Designing a minibinder against CsgC

The surface that the binder covered on CsgC, a curli assembly protein from an unclassified Alcanivorax, was an exposed β-strand rich in serine and arginine, with a glycine-rich loop at one end and neighbouring strands alongside. The structures were predicted, and every verdict on binding was computed from their interfaces rather than measured.

The target sequence was: MAAYSSPCTVDIIATAEKQQHRFHLLLQCEAADSNLHYEIGIEKKGPNGSSRTRQSGHISVHAGKNQAGNIAINIMPTDTVTATATIRRGDTLMANTTRIFTPGSL

The 85-residue binder began as: QDELEEIMIRLFRRFSQALAEAAPKKDDIVRFELRLPGPDKIRLTVYFKNGDYVELEASKDKKTKKSELEAELLKFFDDVVAYLQ

Modelled complex:
């Protein structure tokens, strides 16, 4: 992480509730910014097919911890899940991350 | 193709009814779109007032799995409406 544009870092947080998994973003930012856009993408692949869920929106952040997004997805133990997140200001990519969850790891 | 179109029509009717039943919260949803981006795929996009959206695109390979597509889309939409509370 070496860019010196708007320095937010992004992490994908997954929490389990019974048979459902919720995903949101945790943004750690050094300064306020009201012109950011986020996207969360969740792709699951399993024996019964695949799906891709996306959530996108505008966010305003303050210095410190910020949250964005809330996607609830039913994930079976046999699914492979790839979670992606991007933060952009206009056309400029400010941050991104990818997490891969192998079958059974969620 | 004709089976996916029938599913899309049923889903459109069901989602319209679900929004009516959630009336106090439905104003946060501007609209929804149902599309067939491929022969075994169906896509639902739900748009909110501020331009935010959530979207599910699901695919299955076989006829019996097309009914599973319908169930997955129904579940997703119900979860979106419940989240709005």
């Amino acid at each position: 992480m070496a860019a010196y544009s708007s320095p937010c870092t992004v992490d994908i947080i997954a929490t389990a509730e019974k048979q459902q998994h919720r995903f949101h973003l945790l943004l750690q930012c050094e300064a306020a910014d009201s012109n950011l856009h986020y996207e969360i993408g969740i792709e699951k692949k399993g024996p019964n097919g695949s799906s891709r869920t996306r959530q996108s929106g505008h966010i305003s952040v303050h210095a410190g911890k910020n949250q964005a997004g809330n996607i609830a997805i039913n994930i079976m133990p046999t699914d492979t899940v790839t979670a992606t997140a991007t933060i952009r200001r206009g056309d400029t990519l400010m941050a991104n991350t990818t997490r891969i969850f192998t079958p059974g790891s969620l | 193709q004709d089976e996916l179109e029938e599913i899309m029509i049923r889903l459109f009717r069901r989602f319209s009814q679900a929004l009516a039943e959630a009336a106090p919260k439905k104003d946060d949803i501007v609209r929804f779109e149902l599309r067939l981006p491929g022969p075994d795929k169906i896509r639902l996009t739900v748009y909110f007032k501020n331009g935010d959206y959530v979207e599910l695109e699901a695919s299955k390979d076989k006829k019996t799995k097309k009914s599973e597509l319908e169930a997955e889309l129904l579940k997703f939409f119900d979860d979106v409406v419940a989240y709005l509370q």

The binder's third strand paired with the target's through backbone hydrogen bonds, from binder Tyr53, Glu55, Glu57 and Ser59 to target Ser56, Arg54, Arg52 and Ser50 respectively. Its second helix lay against the adjoining surface. Each step mutated the best design so far, called the parent, and all mutated positions belonged to the binder.

Step 1. With the starting design as the baseline, histidine in place of Glu55 and arginine in place of Ser59 sharply lowered predicted affinity. Both sites lay in the pairing strand, and Glu55 had also formed a salt bridge with target Arg54. The variant could not be placed reliably on the target. Removing an acid and adding a base probably suited this arginine-rich edge poorly, although the effects could not be separated.

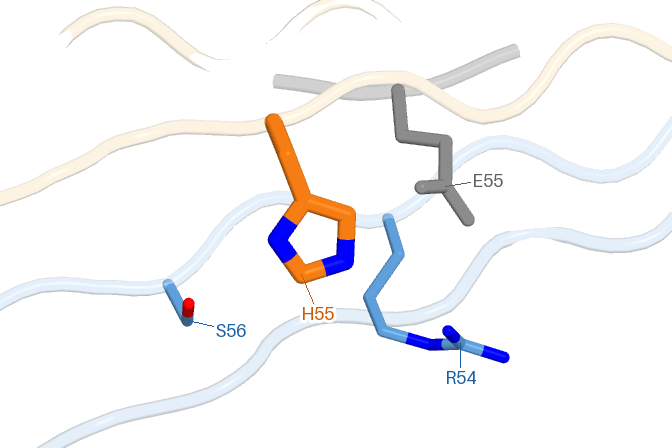
Histidine in place of Glu55 near target Arg54 and Ser56, with the old side chain gray, the new one orange and target residues blue. Each close-up shows one of several predicted models, with close polar atoms joined by dashes; the text goes by what most predictions agree on, which may be fewer bonds.

Step 2. Tyrosine in place of Phe76, in the second helix, tended to worsen predicted binding. The phenyl ring had rested against target Thr53, whereas the variant's position on the target was uncertain. Tyrosine added only a hydroxyl, which suggested that the site had little tolerance for extra length or polarity.

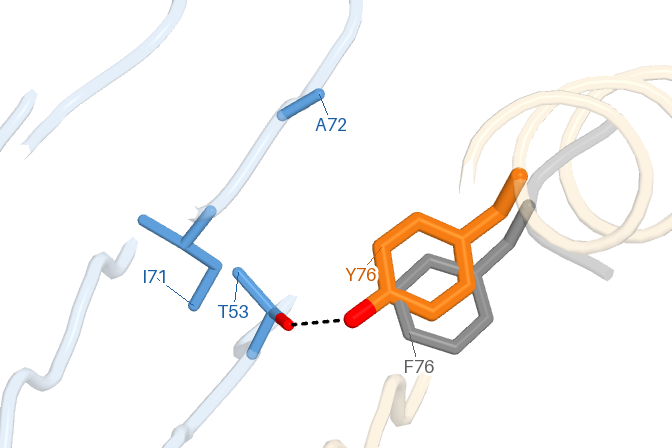
Tyrosine in place of Phe76, with target Thr53, Ile71 and Ala72.

Step 3. Predicted affinity following the introduction of phenylalanine in place of Glu57 turned out much lower. The glutamate had held target Arg52 through both a backbone hydrogen bond and a salt bridge, and no dependable arrangement emerged without it. A bulky, uncharged ring was presumably a poor substitute for an acid beside the target's arginines.

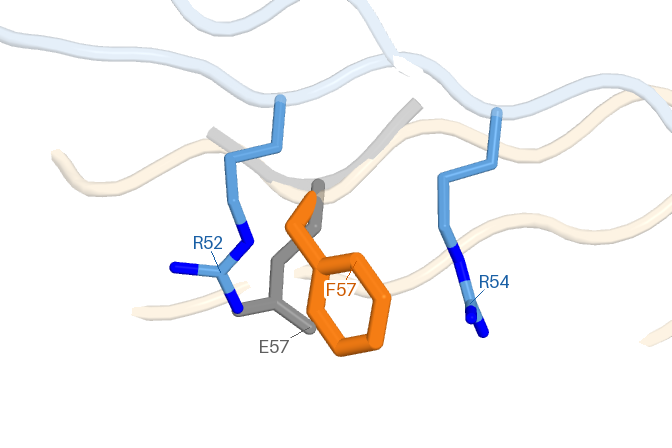
Phenylalanine in place of Glu57, with target Arg52 and Arg54.

Step 4. Aspartate in place of Glu72 and glutamate in place of Phe76, both in the second helix, sent predicted binding down against the parent. Glu72 had made a salt bridge with target Lys44 and a hydrogen bond with Ser51, while Phe76 had covered Thr53. The new complex was too uncertain to interpret, so either the shorter acid or the charge at a nonpolar contact could have been responsible.

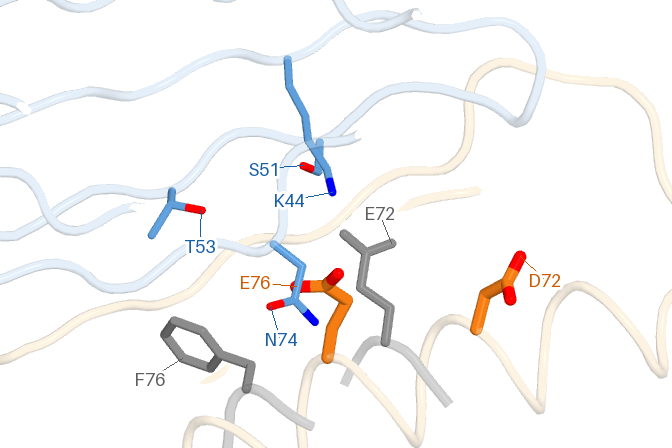
Aspartate in place of Glu72 and glutamate in place of Phe76, laid onto the earlier design's pose, with target Lys44, Ser51, Thr53 and Asn74.

Step 5. As for leucine in place of Lys65, predicted binding was essentially unaffected. Neither side chain made a persistent contact with the target from this loop position, which probably explained why its charge mattered so little. The starting design remained the parent.

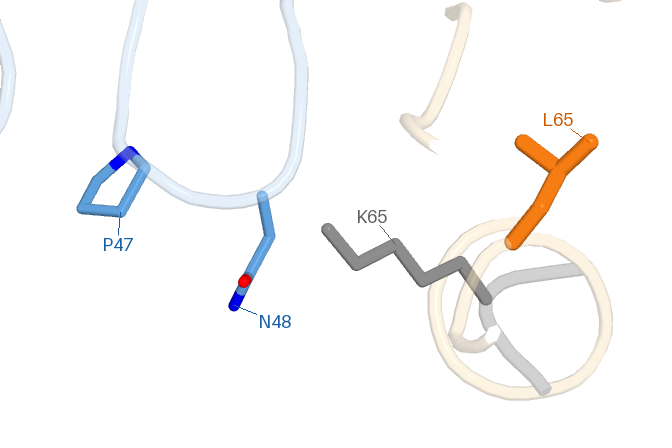
Leucine in place of Lys65, with target Pro47 and Asn48.

Step 6. Relative to the parent, histidine in place of Leu56 greatly raised predicted affinity. From the pairing strand, leucine had only grazed target Ser51, Arg52 and Thr53, but histidine formed a hydrogen bond with Thr53. Its imidazole ring, able to donate or accept a hydrogen bond, apparently gave that threonine a polar partner that leucine could not supply. The gain came even though binder Glu72 lost its contacts with target Lys44 and Ser51. This design became the parent.

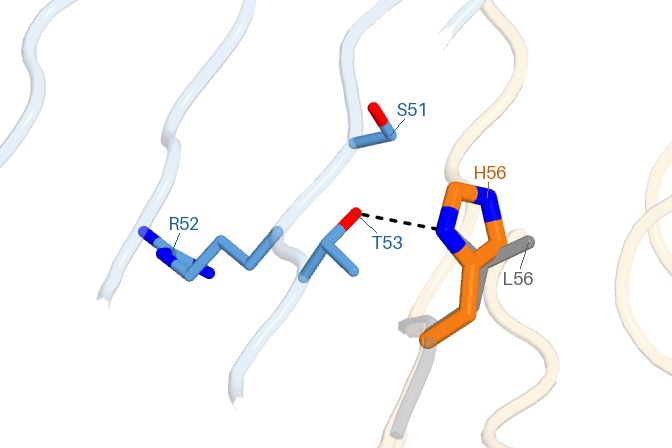
Histidine in place of Leu56, with target Ser51, Arg52 and Thr53.

Step 7. Asparagine in place of Tyr83, near the end of the second helix, tended to leave predicted binding alone. Tyrosine had leaned on target Asn70, whereas the smaller amide hydrogen-bonded to target Arg22. One peripheral contact seemed to have been traded for another of similar worth, and the mutation was not kept.

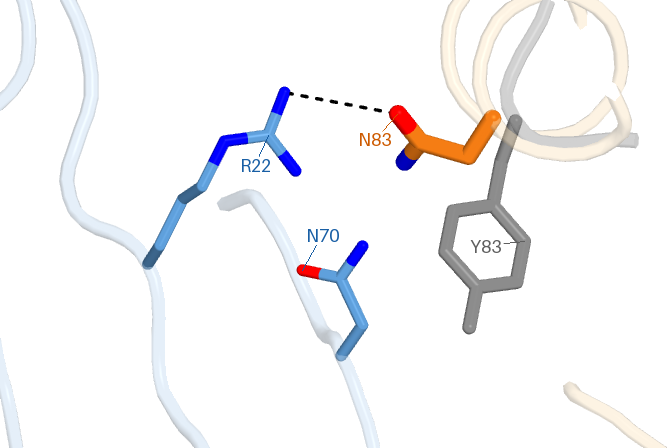
Asparagine in place of Tyr83, with target Arg22 and Asn70.

Step 8. With leucine in place of Asp52, computed affinity came out far lower. At the start of the pairing strand, aspartate had lain against target Gly57 and hydrogen-bonded to the backbone of His58. Leucine preserved the contact with Gly57, but its hydrocarbon side chain could not make the hydrogen bond. That polar anchor was therefore likely to be important.

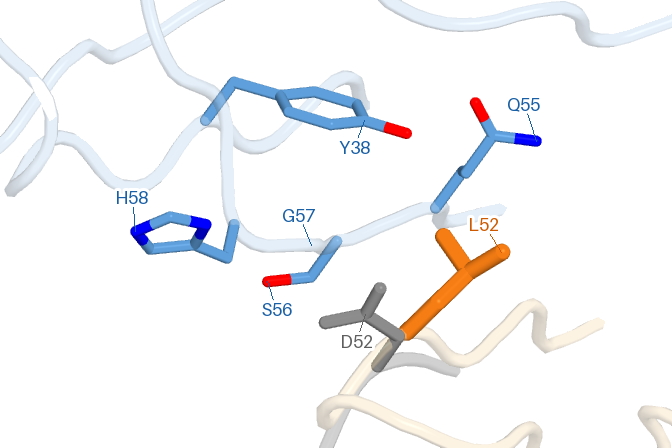
Leucine in place of Asp52, with target Tyr38, Gln55, Ser56, Gly57 and His58.

Step 9. Threonine in place of Glu57 and tryptophan in place of Asp79 together brought predicted binding down. Threonine retained the backbone pairing with target Arg52 but lost the salt bridge. In the helix, tryptophan gave up a hydrogen bond to target Gln20 and spread across Asn70, Ile71 and Ala72. The added packing apparently failed to repay the loss of the acids, though neither mutation could be blamed individually.

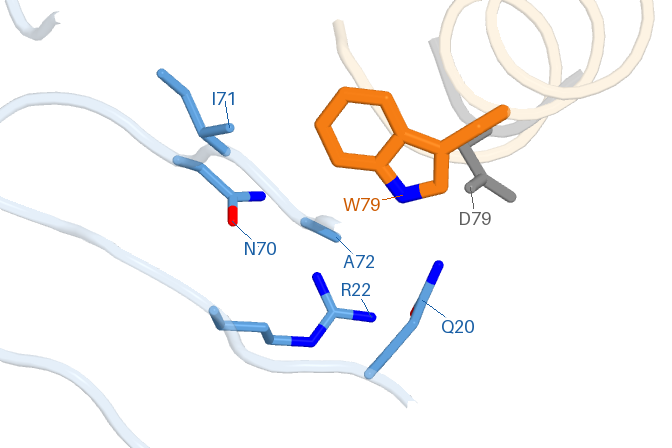
Tryptophan in place of Asp79, with target Gln20, Arg22, Asn70, Ile71 and Ala72.

Step 10. With serine in place of Asp52 and aspartate in place of Glu55, predicted binding suffered badly. Serine lost the hydrogen bond to target His58 and only skimmed Ser56 and Gly57. Asp55, by contrast, kept the backbone pairing and salt bridge with target Arg54 and added further contact with it. Together with step 8, this pointed to position 52 as the likelier cause, without isolating it.

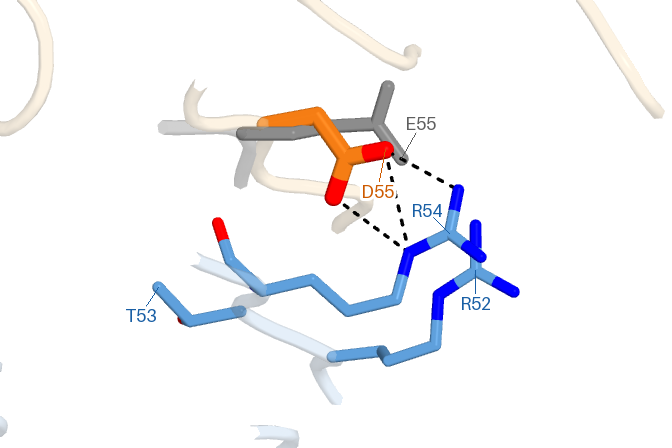
Aspartate in place of Glu55, with target Arg52, Thr53 and Arg54.

Step 11. Against the same parent, methionine in place of Phe76 lowered predicted affinity. Both residues sat against target Thr53, so the contacts alone did not explain the decline. Since tyrosine had also fared worse, the site may have needed a side chain that was both flat and wholly nonpolar.

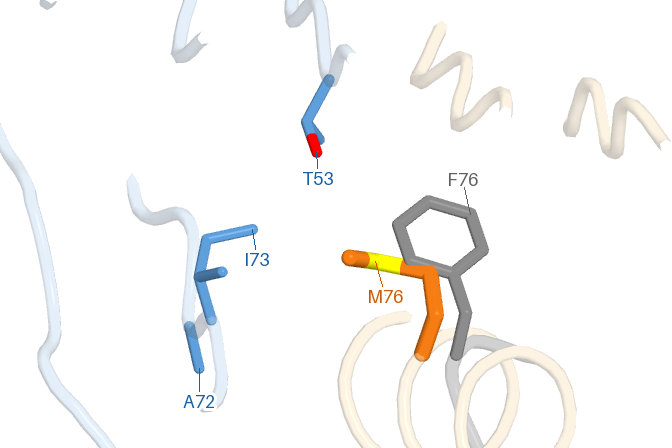
Methionine in place of Phe76, with target Thr53, Ala72 and Ile73.

Step 12. Threonine in place of Lys75, in the second helix, tended to improve predicted binding. Both side chains merely brushed target Gln20 and Asn74, and the differences appeared elsewhere. Binder Asp79 exchanged its hydrogen bond to Gln20 for a salt bridge with target Arg22, and binder Leu84 settled against target Asn70. Removing a positive charge one helical turn away may have freed Asp79 to engage the arginine. The mutation was carried forward.

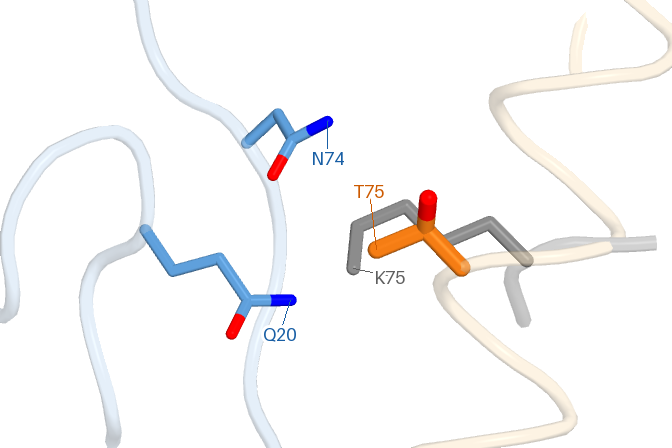
Threonine in place of Lys75, with target Gln20 and Asn74.

Step 13. With threonine in place of Ser59 and asparagine in place of Asp61, predicted affinity turned out higher. Threonine kept the backbone pairing with target Ser50, although serine's additional hydrogen bond disappeared. In the following loop, Asp61 had scarcely reached target Pro47, Asn48 and Gly49, whereas Asn61 hydrogen-bonded to the Pro47 backbone and lay against Asn48, as did binder Lys63. Unlike a carboxylate, an amide can donate a hydrogen bond to a backbone carbonyl. This offered a plausible explanation, but the credit belonged to the pair, and both entered the new parent.

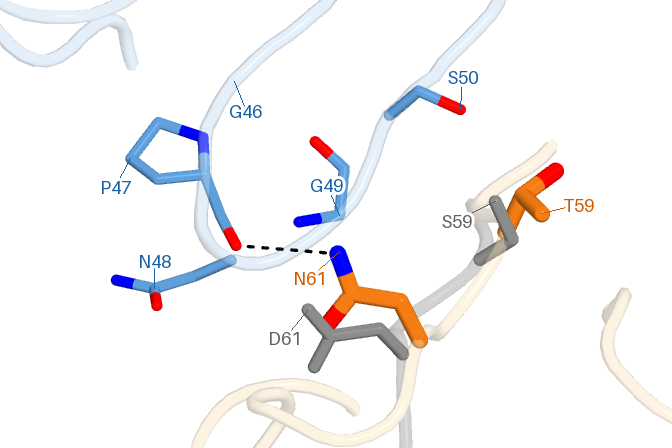
Threonine in place of Ser59 and asparagine in place of Asp61, with the target segment from Gly46 to Ser50.

Step 14. Tryptophan in place of Tyr53 and valine in place of Ala58, both in the pairing strand, left predicted binding flat against the parent. Tryptophan preserved the backbone bond and packing with target Ser56 and extended to Arg54. Valine, like alanine, stayed at the fringe of target Ser50 and Ser51. Binder Glu72 regained its salt bridge with target Lys44, and Phe76 reached target Ile73. These extra contacts brought no evident benefit, and neither mutation was retained.

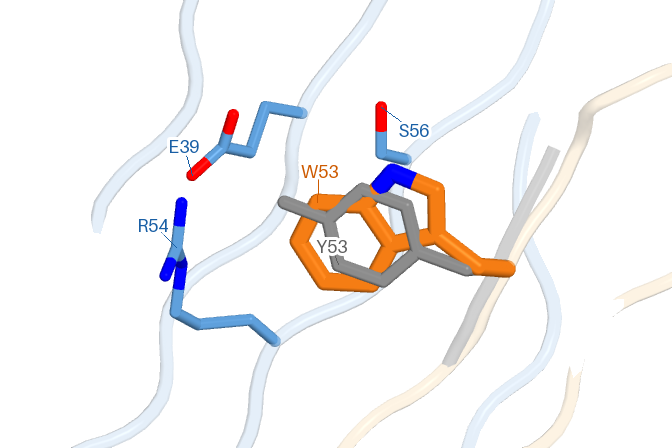
Tryptophan in place of Tyr53, with target Glu39, Arg54 and Ser56.

Step 15. When asparagine in place of Tyr83 was tried on the current parent, predicted binding was little affected. Both residues now made only glancing contact with target Arg22 and Asn70, consistent with a marginal position. The salt bridge between binder Glu55 and target Arg54 also vanished, suggesting that it was not indispensable. Tyrosine stayed.

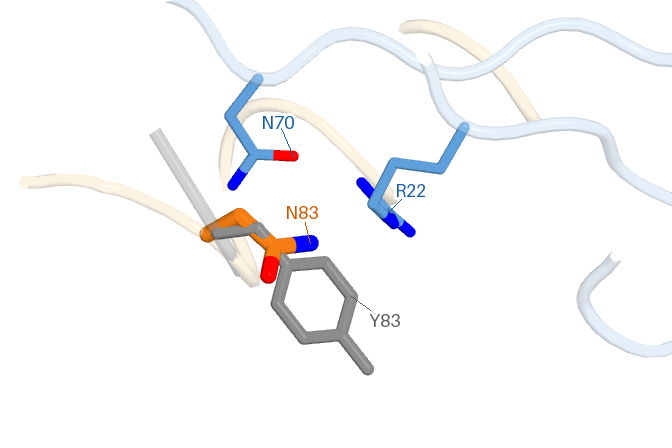
Asparagine in place of Tyr83, with target Arg22 and Asn70.

Step 16. Arginine in place of Glu6 kept predicted affinity near baseline. This position in the first helix had no lasting contact with the target before or after, so the charge reversal was probably too remote to matter. The parent was unchanged.

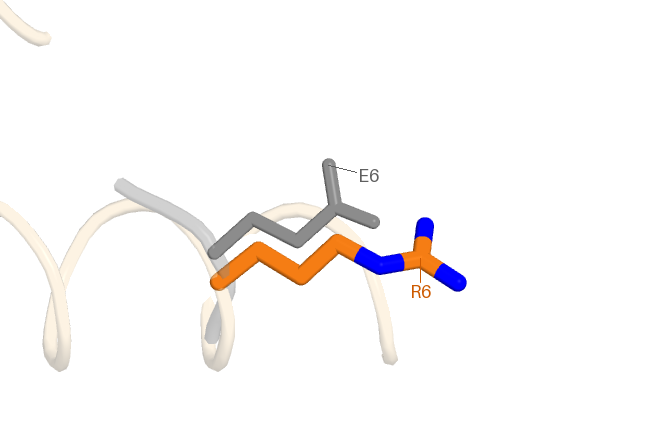
Arginine in place of Glu6, with no target residue close enough to be drawn.

Step 17. Threonine in place of Tyr53 and asparagine in place of Glu57 tended to worsen predicted binding. Both maintained the backbone pairing. Threonine swapped the ring's packing against target Ser56 for a hydrogen bond, and asparagine rested against target Arg52, with which Glu57 no longer formed a salt bridge in this parent. Elsewhere, binder Asp52 lost a hydrogen bond to target His58, and binder Val54 and Phe76 lost contact with target Ile71. The pair may have shifted the binder's seating, and it was not kept.

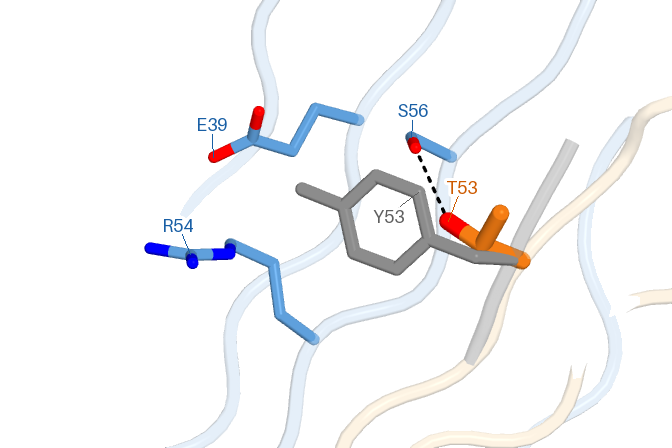
Threonine in place of Tyr53, with target Glu39, Arg54 and Ser56.

The best design overall came from step 13 and carried histidine in place of Leu56, threonine in place of Ser59, asparagine in place of Asp61 and threonine in place of Lys75. Its interface was modelled with confidence, and its predicted binding was far better than that of the starting design.

Its sequence was: QDELEEIMIRLFRRFSQALAEAAPKKDDIVRFELRLPGPDKIRLTVYFKNGDYVEHEATKNKKTKKSELEAELLTFFDDVVAYLQ

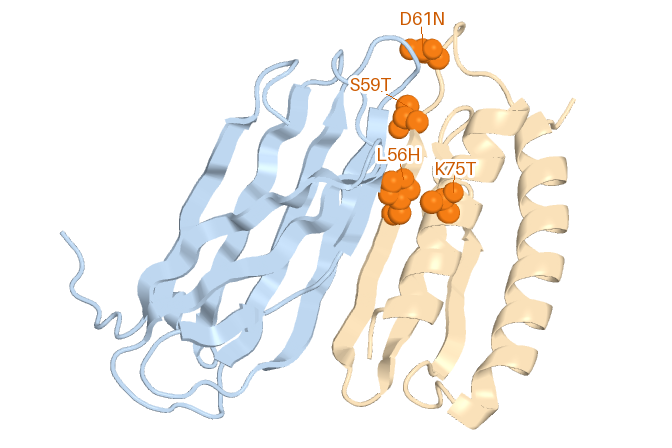
The whole final complex, with the target pale blue, the binder pale orange and the side chains that differ from the start as orange spheres.

The predictions favored a binder strand that paired with the target's backbone through positions 53, 55, 57 and 59, supported by well-matched side chains. Histidine at 56, bonded to target Thr53, gave the largest gain, and aspartate at 52 anchored the strand at target His58. Position 53 accommodated either aromatic residue tried. Glutamates at 55 and 57 suited target Arg54 and Arg52, although their salt bridges came and went. At the other end, threonine at 59 together with asparagine at 61 extended the interface onto the target's loop.

In the helix, the predictions favored phenylalanine at 76 against target Thr53 and Ile71, and threonine over lysine at 75, with Asp79 engaging target Arg22. The substitutions at 6, 65 and 83 made little difference. The changes to avoid, on this computed evidence, were removing the anchor at 52, replacing Phe76 even with a close relative, and putting bulky or basic residues in place of the acids facing the target's arginines.